Biochemist: The target is a Bacteroidota protein containing an RNA polymerase sigma factor 70 region 4 type 2 domain: MLNKIIKMKQVIDSLPPKCREIIIMNKLQGVKYKDIAEHRGISVKTVESQMRIAFNKIREAFKEDYALMFLMFG

The starting nanobody, numbered sequentially along its chain, is: DVQLVESGGGLVQPGGSLRLSCAASESLSKNKPMAWYRQGPGEQRELVAVILKGNITAYADSVKGRFTISRDNAKNMVYLLMSNLRPEDTAVYYCNRLWTEPWGQGTQVTVSS

Here is the predicted structure of the unmutated complex.
């Protein structure tokens, strides 16, 4: 399992910087969308759009591992 | 911002045990992944243990069967129980939310006869 978690870090590191920062702040650090939007000087709709892009890329890499996705991001 | 303070390190003989503690300054987001890392002399920081949602755990192969990560959400604490310690476990140990900055001071573990 730890090797999969490390591999997921590599996928996250390969994301466009906007997406990467947003998924880390929200899903790992617990920062709410509106606070991310304020910090970045963007709209909440933009945060939502960037999160969708990030998750689509992560799902492509780990689509058969729904349990890991839930344990990390759920 | 959450501050994390590691403690419980020290000098121990090979085969010995230590329990590291990680105290948060305020409530951690519940069920977010928490981790212990270590950095040995001249090495990069490496992930050694993770605790995920539902207290599901994962370990680096080098520590599996010897280290146990746990947490107490009511006390805002994360622990690393280390047993059967080896000289190669000598490092500064850091606690943090998974892949998150900033880092605390860490706690030094030295395994030497």
């Amino acid at each position: 399992m730890l090797n999969k978690i490390i591999k997921m870090k590599q996928v996250i590191d390969s994301l466009p910087p906007k997406c990467r920062e947003i998924i880390i702040m929200n899903k790992l650090q617990g920062v709410k969308y509106k606070d991310i939007a304020e910090h970045r000087g963007i709209s909440v709709k933009t945060v939502e759009s960037q999160m969708r892009i990030a998750f689509n890329k992560i799902r492509e890499a780990f689509k058969e591992d729904y349990a890991l996705m839930f344990l990390m991001f759920g | 911002d959450v501050q994390l303070v590691e403690s419980g390190g020290g000098l121990v003989q090979p085969g010995g045990s230590l329990r590291l503690s990680c105290a948060a300054s305020e409530s951690l987001s519940k069920n977010k992944p928490m981790a212990w890392y270590r950095q040995g002399p001249g090495e990069q920081r490496e992930l050694v243990a993770v605790i995920l949602k539902g207290n599901i755990t994962a370990y680096a192969d080098s520590v599996k069967g010897r280290f146990t990560i746990s947490r107490d959400n009511a006390k805002n604490m994360v622990y690393l129980l280390m047993s059967n310690l080896r000289p190669e476990d000598t490092a500064v140990y850091y606690c943090n939310r998974l892949w998150t900055e900033p880092w605390g001071q860490g706690t030094q573990v030295t395994v030497s006869s």

Structural biologist: All structures and binding effects here are computed, not measured.

Biochemist: True or false: changing the binder's Arg97 to Gly, in CDR3, is predicted to cost binding.

Structural biologist: True, so the starting sequence remains our working design. Arg97 lies against the target's Gln29, while glycine makes no lasting contact. The binder's Trp99 also loses target Ile5, suggesting that the added flexibility unsettles the loop.

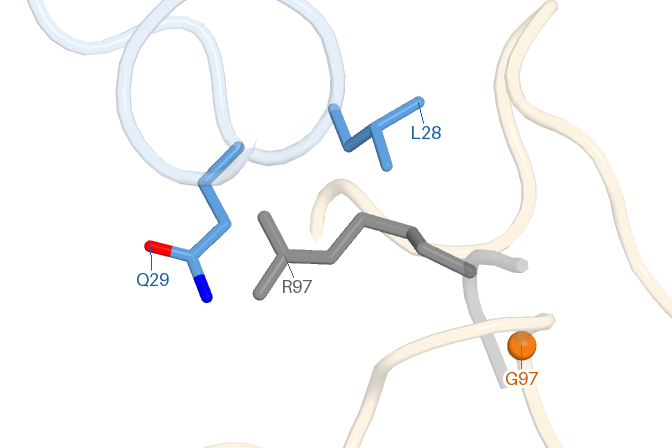
Arg97 to Gly near Leu28 and Gln29, with the old side chain gray, the new one orange and target residues blue. Dashes in these pictures mark polar contacts in a single prediction; only those that persist from model to model count as bonds in the text.

Biochemist: Is the Leu52 to Met variant, in CDR2, predicted to bind more tightly than the working design?

Structural biologist: No, about as tightly, so Leu52 stays. Both side chains touch the target's Ile5 and Leu71, and this nonpolar patch seems to accept either.

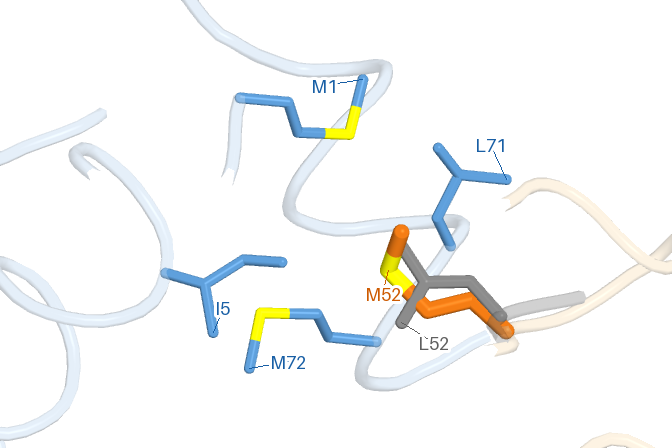
Leu52 to Met near target Met1, Ile5, Leu71 and Met72.

Biochemist: If Ile56 to Tyr, in CDR2, were the only difference, would predicted binding remain the same?

Structural biologist: Yes, roughly, and we keep isoleucine. The ring meets the same target residues, Met1 and Leu71, so its extra bulk apparently fits without adding much.

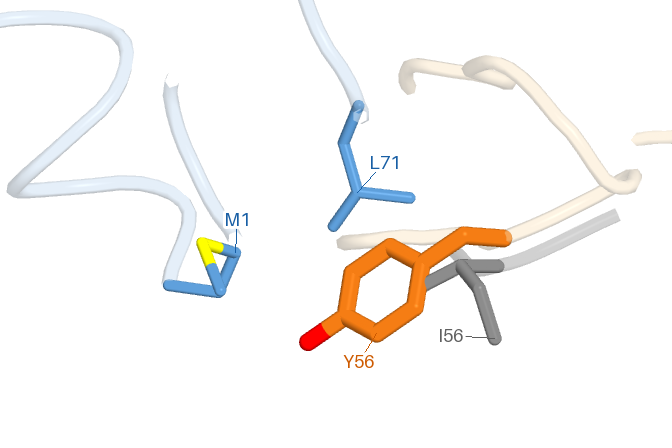
Ile56 to Tyr beside target Met1 and Leu71.

Biochemist: Describe how a variant with Pro33 to Phe in CDR1 and Thr100 to Ser in CDR3 binds.

Structural biologist: More weakly in the predictions, so neither is kept. Phenylalanine preserves proline's contacts with target Leu28 and Met72, but serine, lacking threonine's methyl group, only grazes target Gln29. The binder's Lys32 also lets go of target Lys27. Either substitution could be responsible.

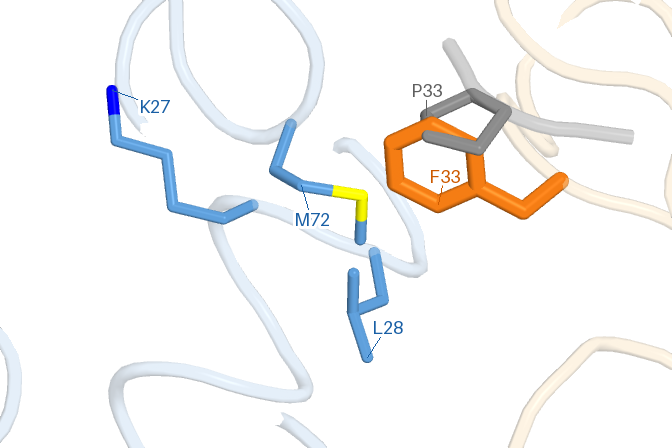
Pro33 to Phe near target Lys27, Leu28 and Met72.

Biochemist: True or false: Lys32 to Ile in CDR1, with Lys53 to Arg in CDR2, would cost binding.

Structural biologist: False; predicted binding improves, and both enter the working design. Ile32 gives up lysine's hydrogen bond to the backbone of target Lys27 and rests against Gly30. Arg53 keeps a backbone hydrogen bond with target Leu71, loses the bond to Gly74, and lies along Leu71 through Gly74. Arginine's broad end may suit that stretch, or removing a positive charge near Lys27 may help; this variant cannot separate them.

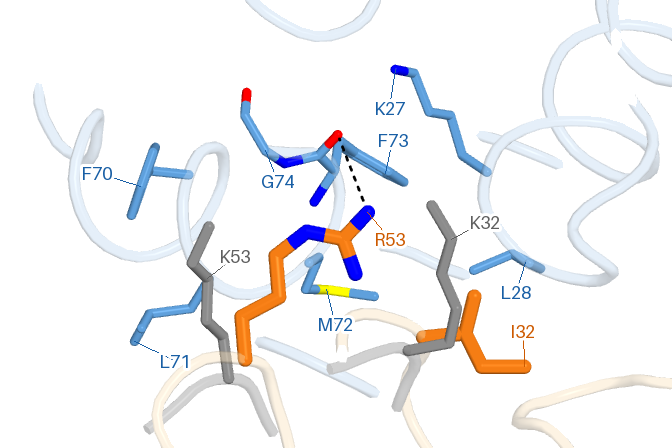
Lys32 to Ile and Lys53 to Arg, with target Lys27, Leu28 and Phe70 through Gly74.

Biochemist: Does the Ala58 to Val variant, in CDR2, bind more tightly?

Structural biologist: No, it is predicted to bind about as tightly, so alanine stays. Valine adds target Ile5 to the existing contacts with Met1 and Leu2, but that extra touch brings no clear benefit.

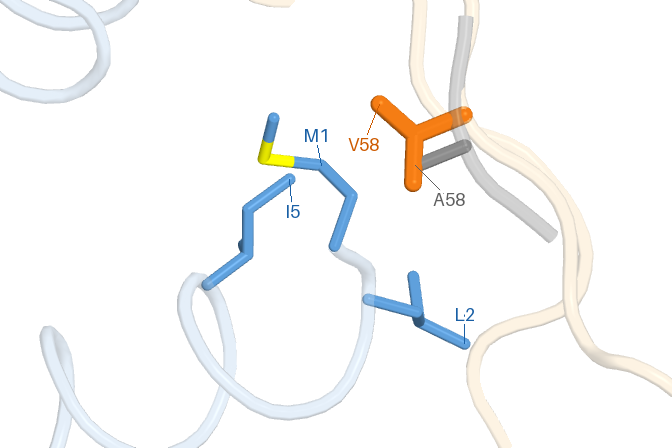
Ala58 to Val beside target Met1, Leu2 and Ile5.

Biochemist: With only Trp99 to Phe, in CDR3, would binding remain the same?

Structural biologist: No, it is predicted to increase, and Phe99 joins the working design. Tryptophan touches target Ile5, Met8, Lys9, Ile12 and Met72. Phenylalanine touches Ile5, Lys9 and Leu28, and the binder's neighboring Leu98 now reaches Ile5. The smaller ring may sit more comfortably against this largely nonpolar helical surface.

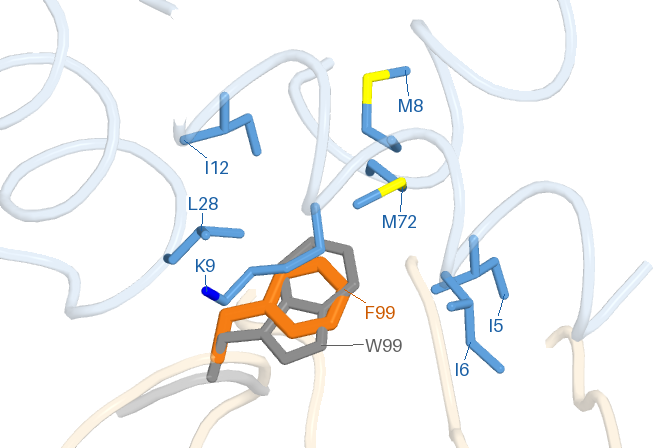
Trp99 to Phe among target Ile5, Met8, Lys9, Ile12, Leu28 and Met72.

Biochemist: How does the Gly54 to Phe variant, in CDR2, compare?

Structural biologist: Its modelled binding is much the same, so glycine stays. Glycine has no persistent target contact, whereas the ring meets Phe70 and Leu71. Those contacts look chemically suitable and don't explain why nothing is gained.

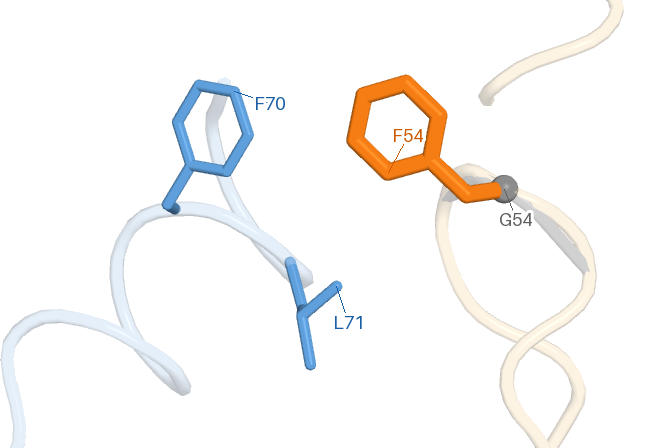
Gly54 to Phe beside target Phe70 and Leu71.

Biochemist: True or false: Leu52 to Ala together with Phe99 to Tyr would cost binding.

Structural biologist: True, and the predicted loss is large, so both are dropped. Alanine still touches target Leu71 but falls short of Ile5, and the binder's Arg53 loses its backbone bond with Leu71. Tyrosine keeps phenylalanine's contacts and hydrogen bonds to the backbone of Ile5. A gap at position 52 or a partly buried hydroxyl at 99 could each be costly.

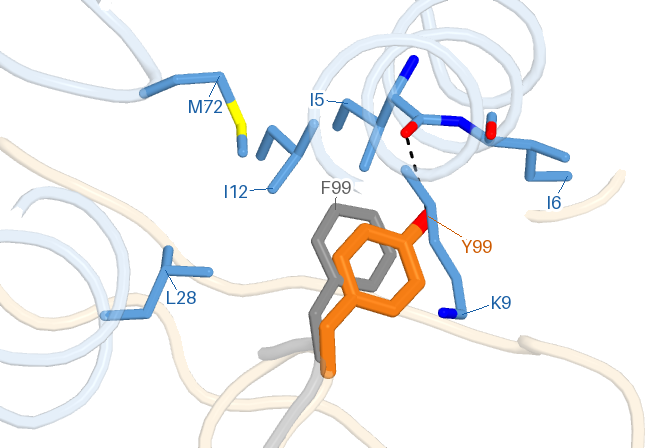
Phe99 to Tyr among target Ile5, Lys9, Ile12 and Leu28.

Biochemist: Does a variant with Lys30 to Pro in CDR1 and Tyr59 to Leu in CDR2 bind more tightly?

Structural biologist: Yes, in the predictions, and both are carried forward. Position 30 has no lasting target contact either way, and both residues at 59 merely brush target Leu2, so their own contacts don't explain it. The binder's Arg53 gains a hydrogen bond to the backbone of target Phe70, while Leu52 loses target Ile5. The effect may be indirect, perhaps through loop shape.

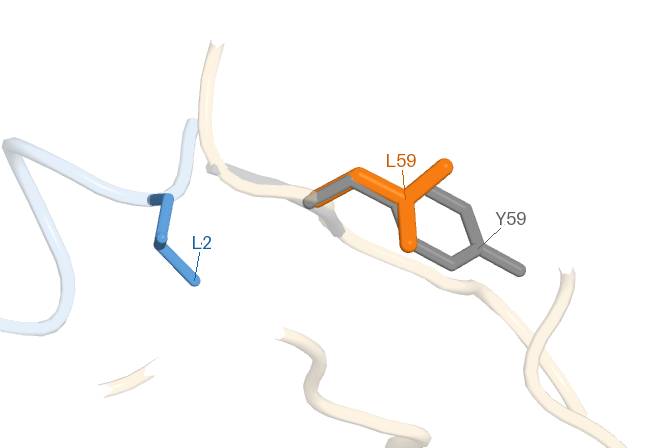
Tyr59 to Leu near target Leu2.

Biochemist: If Arg53 to Lys and Phe99 to Leu were the only differences, would binding remain the same?

Structural biologist: No, it is predicted to decrease, so neither is adopted. Lysine hydrogen bonds to the backbone of target Gly74 instead of Phe70. Leucine keeps target Ile5 and Lys9 but misses Ile12 and Leu28, which Phe99 reaches in the current working design. This pair alone cannot tell us which matters.

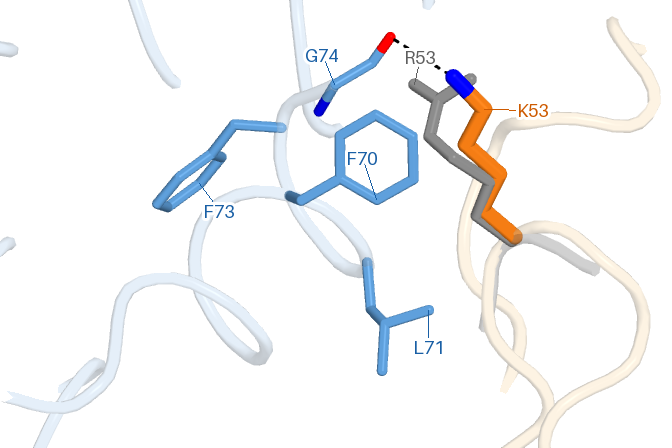
Arg53 to Lys near target Phe70, Leu71, Phe73 and Gly74.

Biochemist: Describe the variant with Phe99 to Leu alone.

Structural biologist: It is predicted to bind more weakly, so Phe99 stays. Target Ile12 and Leu28 again go out of reach, and the binder's Arg53 loses target Phe70. Leucine is hydrophobic, but probably too small to span this site. It could account for the previous loss without any effect from lysine.

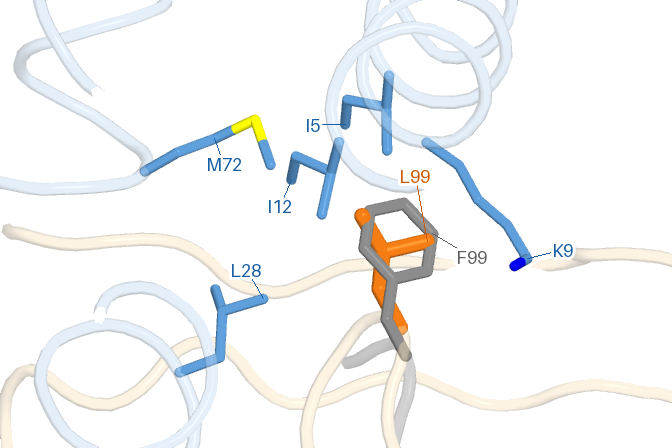
Phe99 to Leu among target Ile5, Lys9, Ile12, Leu28 and Met72.

Biochemist: True or false: Arg53 to Ser with Leu59 to Tyr would cost binding.

Structural biologist: True, predicted binding falls, and the working design stands. Serine preserves the backbone bond with target Leu71, which needs no particular side chain, but loses both the contact and the hydrogen bond with Phe70. Tyr59 still only skims target Leu2. Shortening position 53 is a plausible cause, but restoring tyrosine also undoes part of an earlier favorable pair.

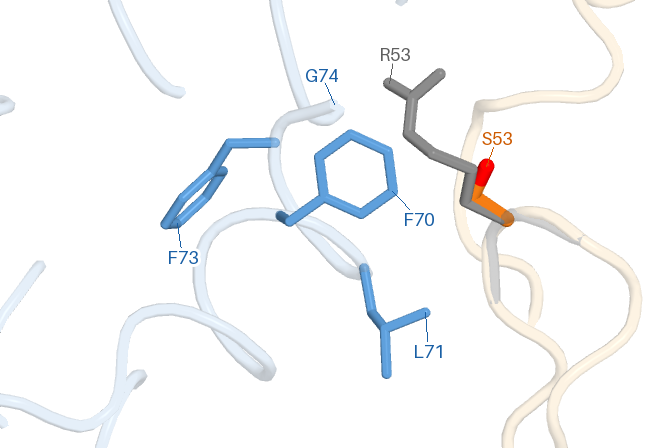
Arg53 to Ser near target Phe70, Leu71, Phe73 and Gly74.

Biochemist: Does Arg53 to Lys with Phe99 to Trp give tighter binding?

Structural biologist: No, weaker predicted binding, and neither is kept. Lysine again bonds to target Gly74 rather than Phe70. Tryptophan adds target Met8 and Met72 to phenylalanine's contacts, but the binder's Leu98 loses target Ile5. That fits the earlier preference for the smaller ring, though lysine may contribute.

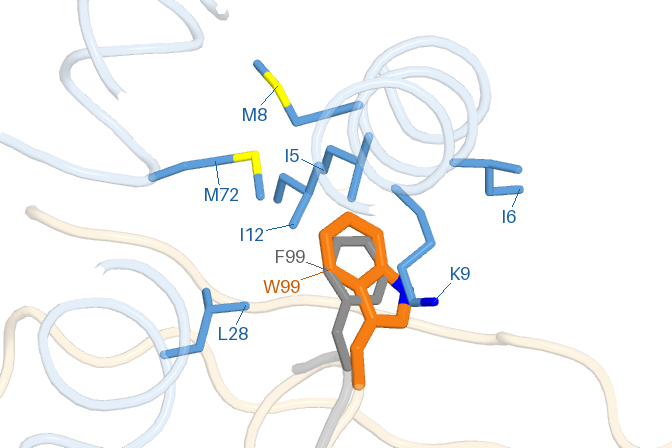
Phe99 to Trp among target Ile5, Met8, Lys9, Ile12, Leu28 and Met72.

Biochemist: If Ile32 to Trp were the only difference, would binding remain the same?

Structural biologist: No, modelled binding decreases, so Ile32 stays. Isoleucine sits against target Leu28 and Gly30; tryptophan meets Ile24, Leu28 and Gln29. Over in CDR2, the binder's Arg53 loses target Phe70 and bonds differently to Leu71, suggesting that the bulky ring shifts the whole binder.

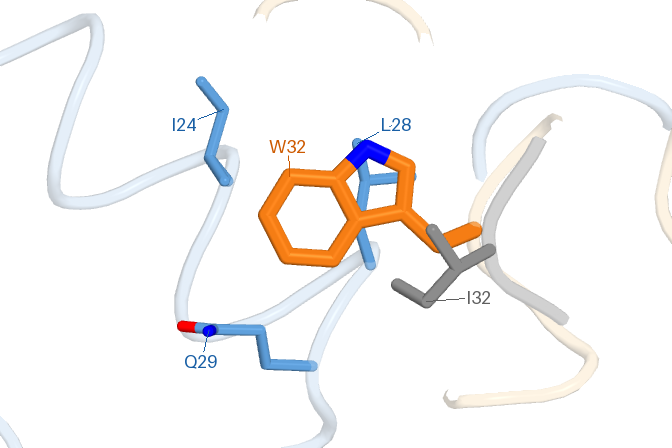
Ile32 to Trp near target Ile24, Leu28 and Gln29, with the old binder laid onto the new pose.

Biochemist: Describe how a variant with Arg97 to Tyr and Phe99 to Gln binds.

Structural biologist: More weakly, by prediction, so both are dropped. Tyrosine still touches target Gln29 but lacks the hydrogen bond Arg97 makes to its backbone in the working design. Glutamine loses target Ile5, Ile12 and Leu28, and only brushes Lys9, Ile24 and Gln29. A polar amide probably replaces the ring poorly, although both substitutions may hurt.

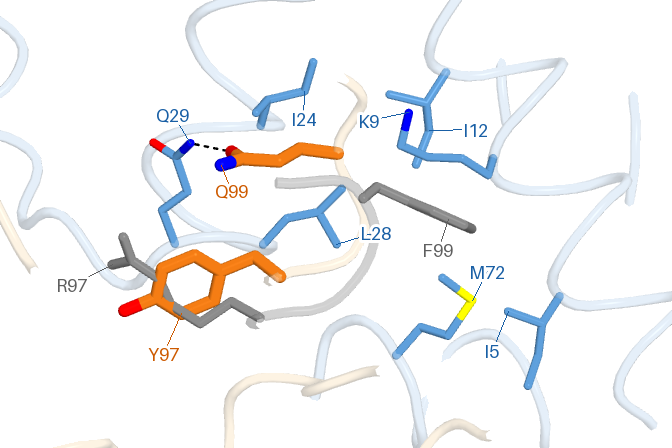
Arg97 to Tyr and Phe99 to Gln, with target Ile5, Lys9, Ile12, Ile24, Leu28 and Gln29.

Biochemist: Which design is best overall?

Structural biologist: The one carrying Lys30 to Pro, Lys32 to Ile, Lys53 to Arg, Tyr59 to Leu and Trp99 to Phe. It is predicted to bind far better than the start, with a confidently modelled interface: DVQLVESGGGLVQPGGSLRLSCAASESLSPNIPMAWYRQGPGEQRELVAVILRGNITALADSVKGRFTISRDNAKNMVYLLMSNLRPEDTAVYYCNRLFTEPWGQGTQVTVSS

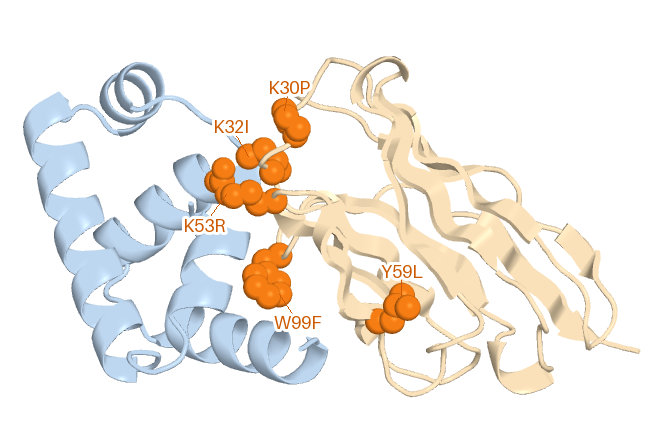
The final complex, with the target pale blue, the binder pale orange and side chains differing from the start as orange spheres.

Biochemist: What does this target want from a binder?

Structural biologist: The predictions favor a well-fitted nonpolar surface flanked by hydrogen bonds to the target's backbone. The clearest preference is phenylalanine at binder position 99, spanning target Ile5, Lys9, Ile12 and Leu28; both tryptophan and leucine do worse.

The binder's Leu47, Val50, Leu52, Ile56, Ala58 and Leu98 cover target Met1, Leu2, Ile5 and Leu71. Methionine is tolerated at 52, and extra bulk at 54, 56 or 58 gains nothing clear. The binder's Ile32 and Pro33 meet target Leu28, while Arg97 and Thr100 hold target Gln29. Arg53, bonded to the backbones of target Phe70 and Leu71, is favored along with Pro30 and Leu59, though none of the three is tested alone.

The predictions argue against glycine at 97 and tryptophan at 32. Less certainly, since the evidence comes from paired substitutions, they discourage short side chains at 52 and 53 and polar groups at 99.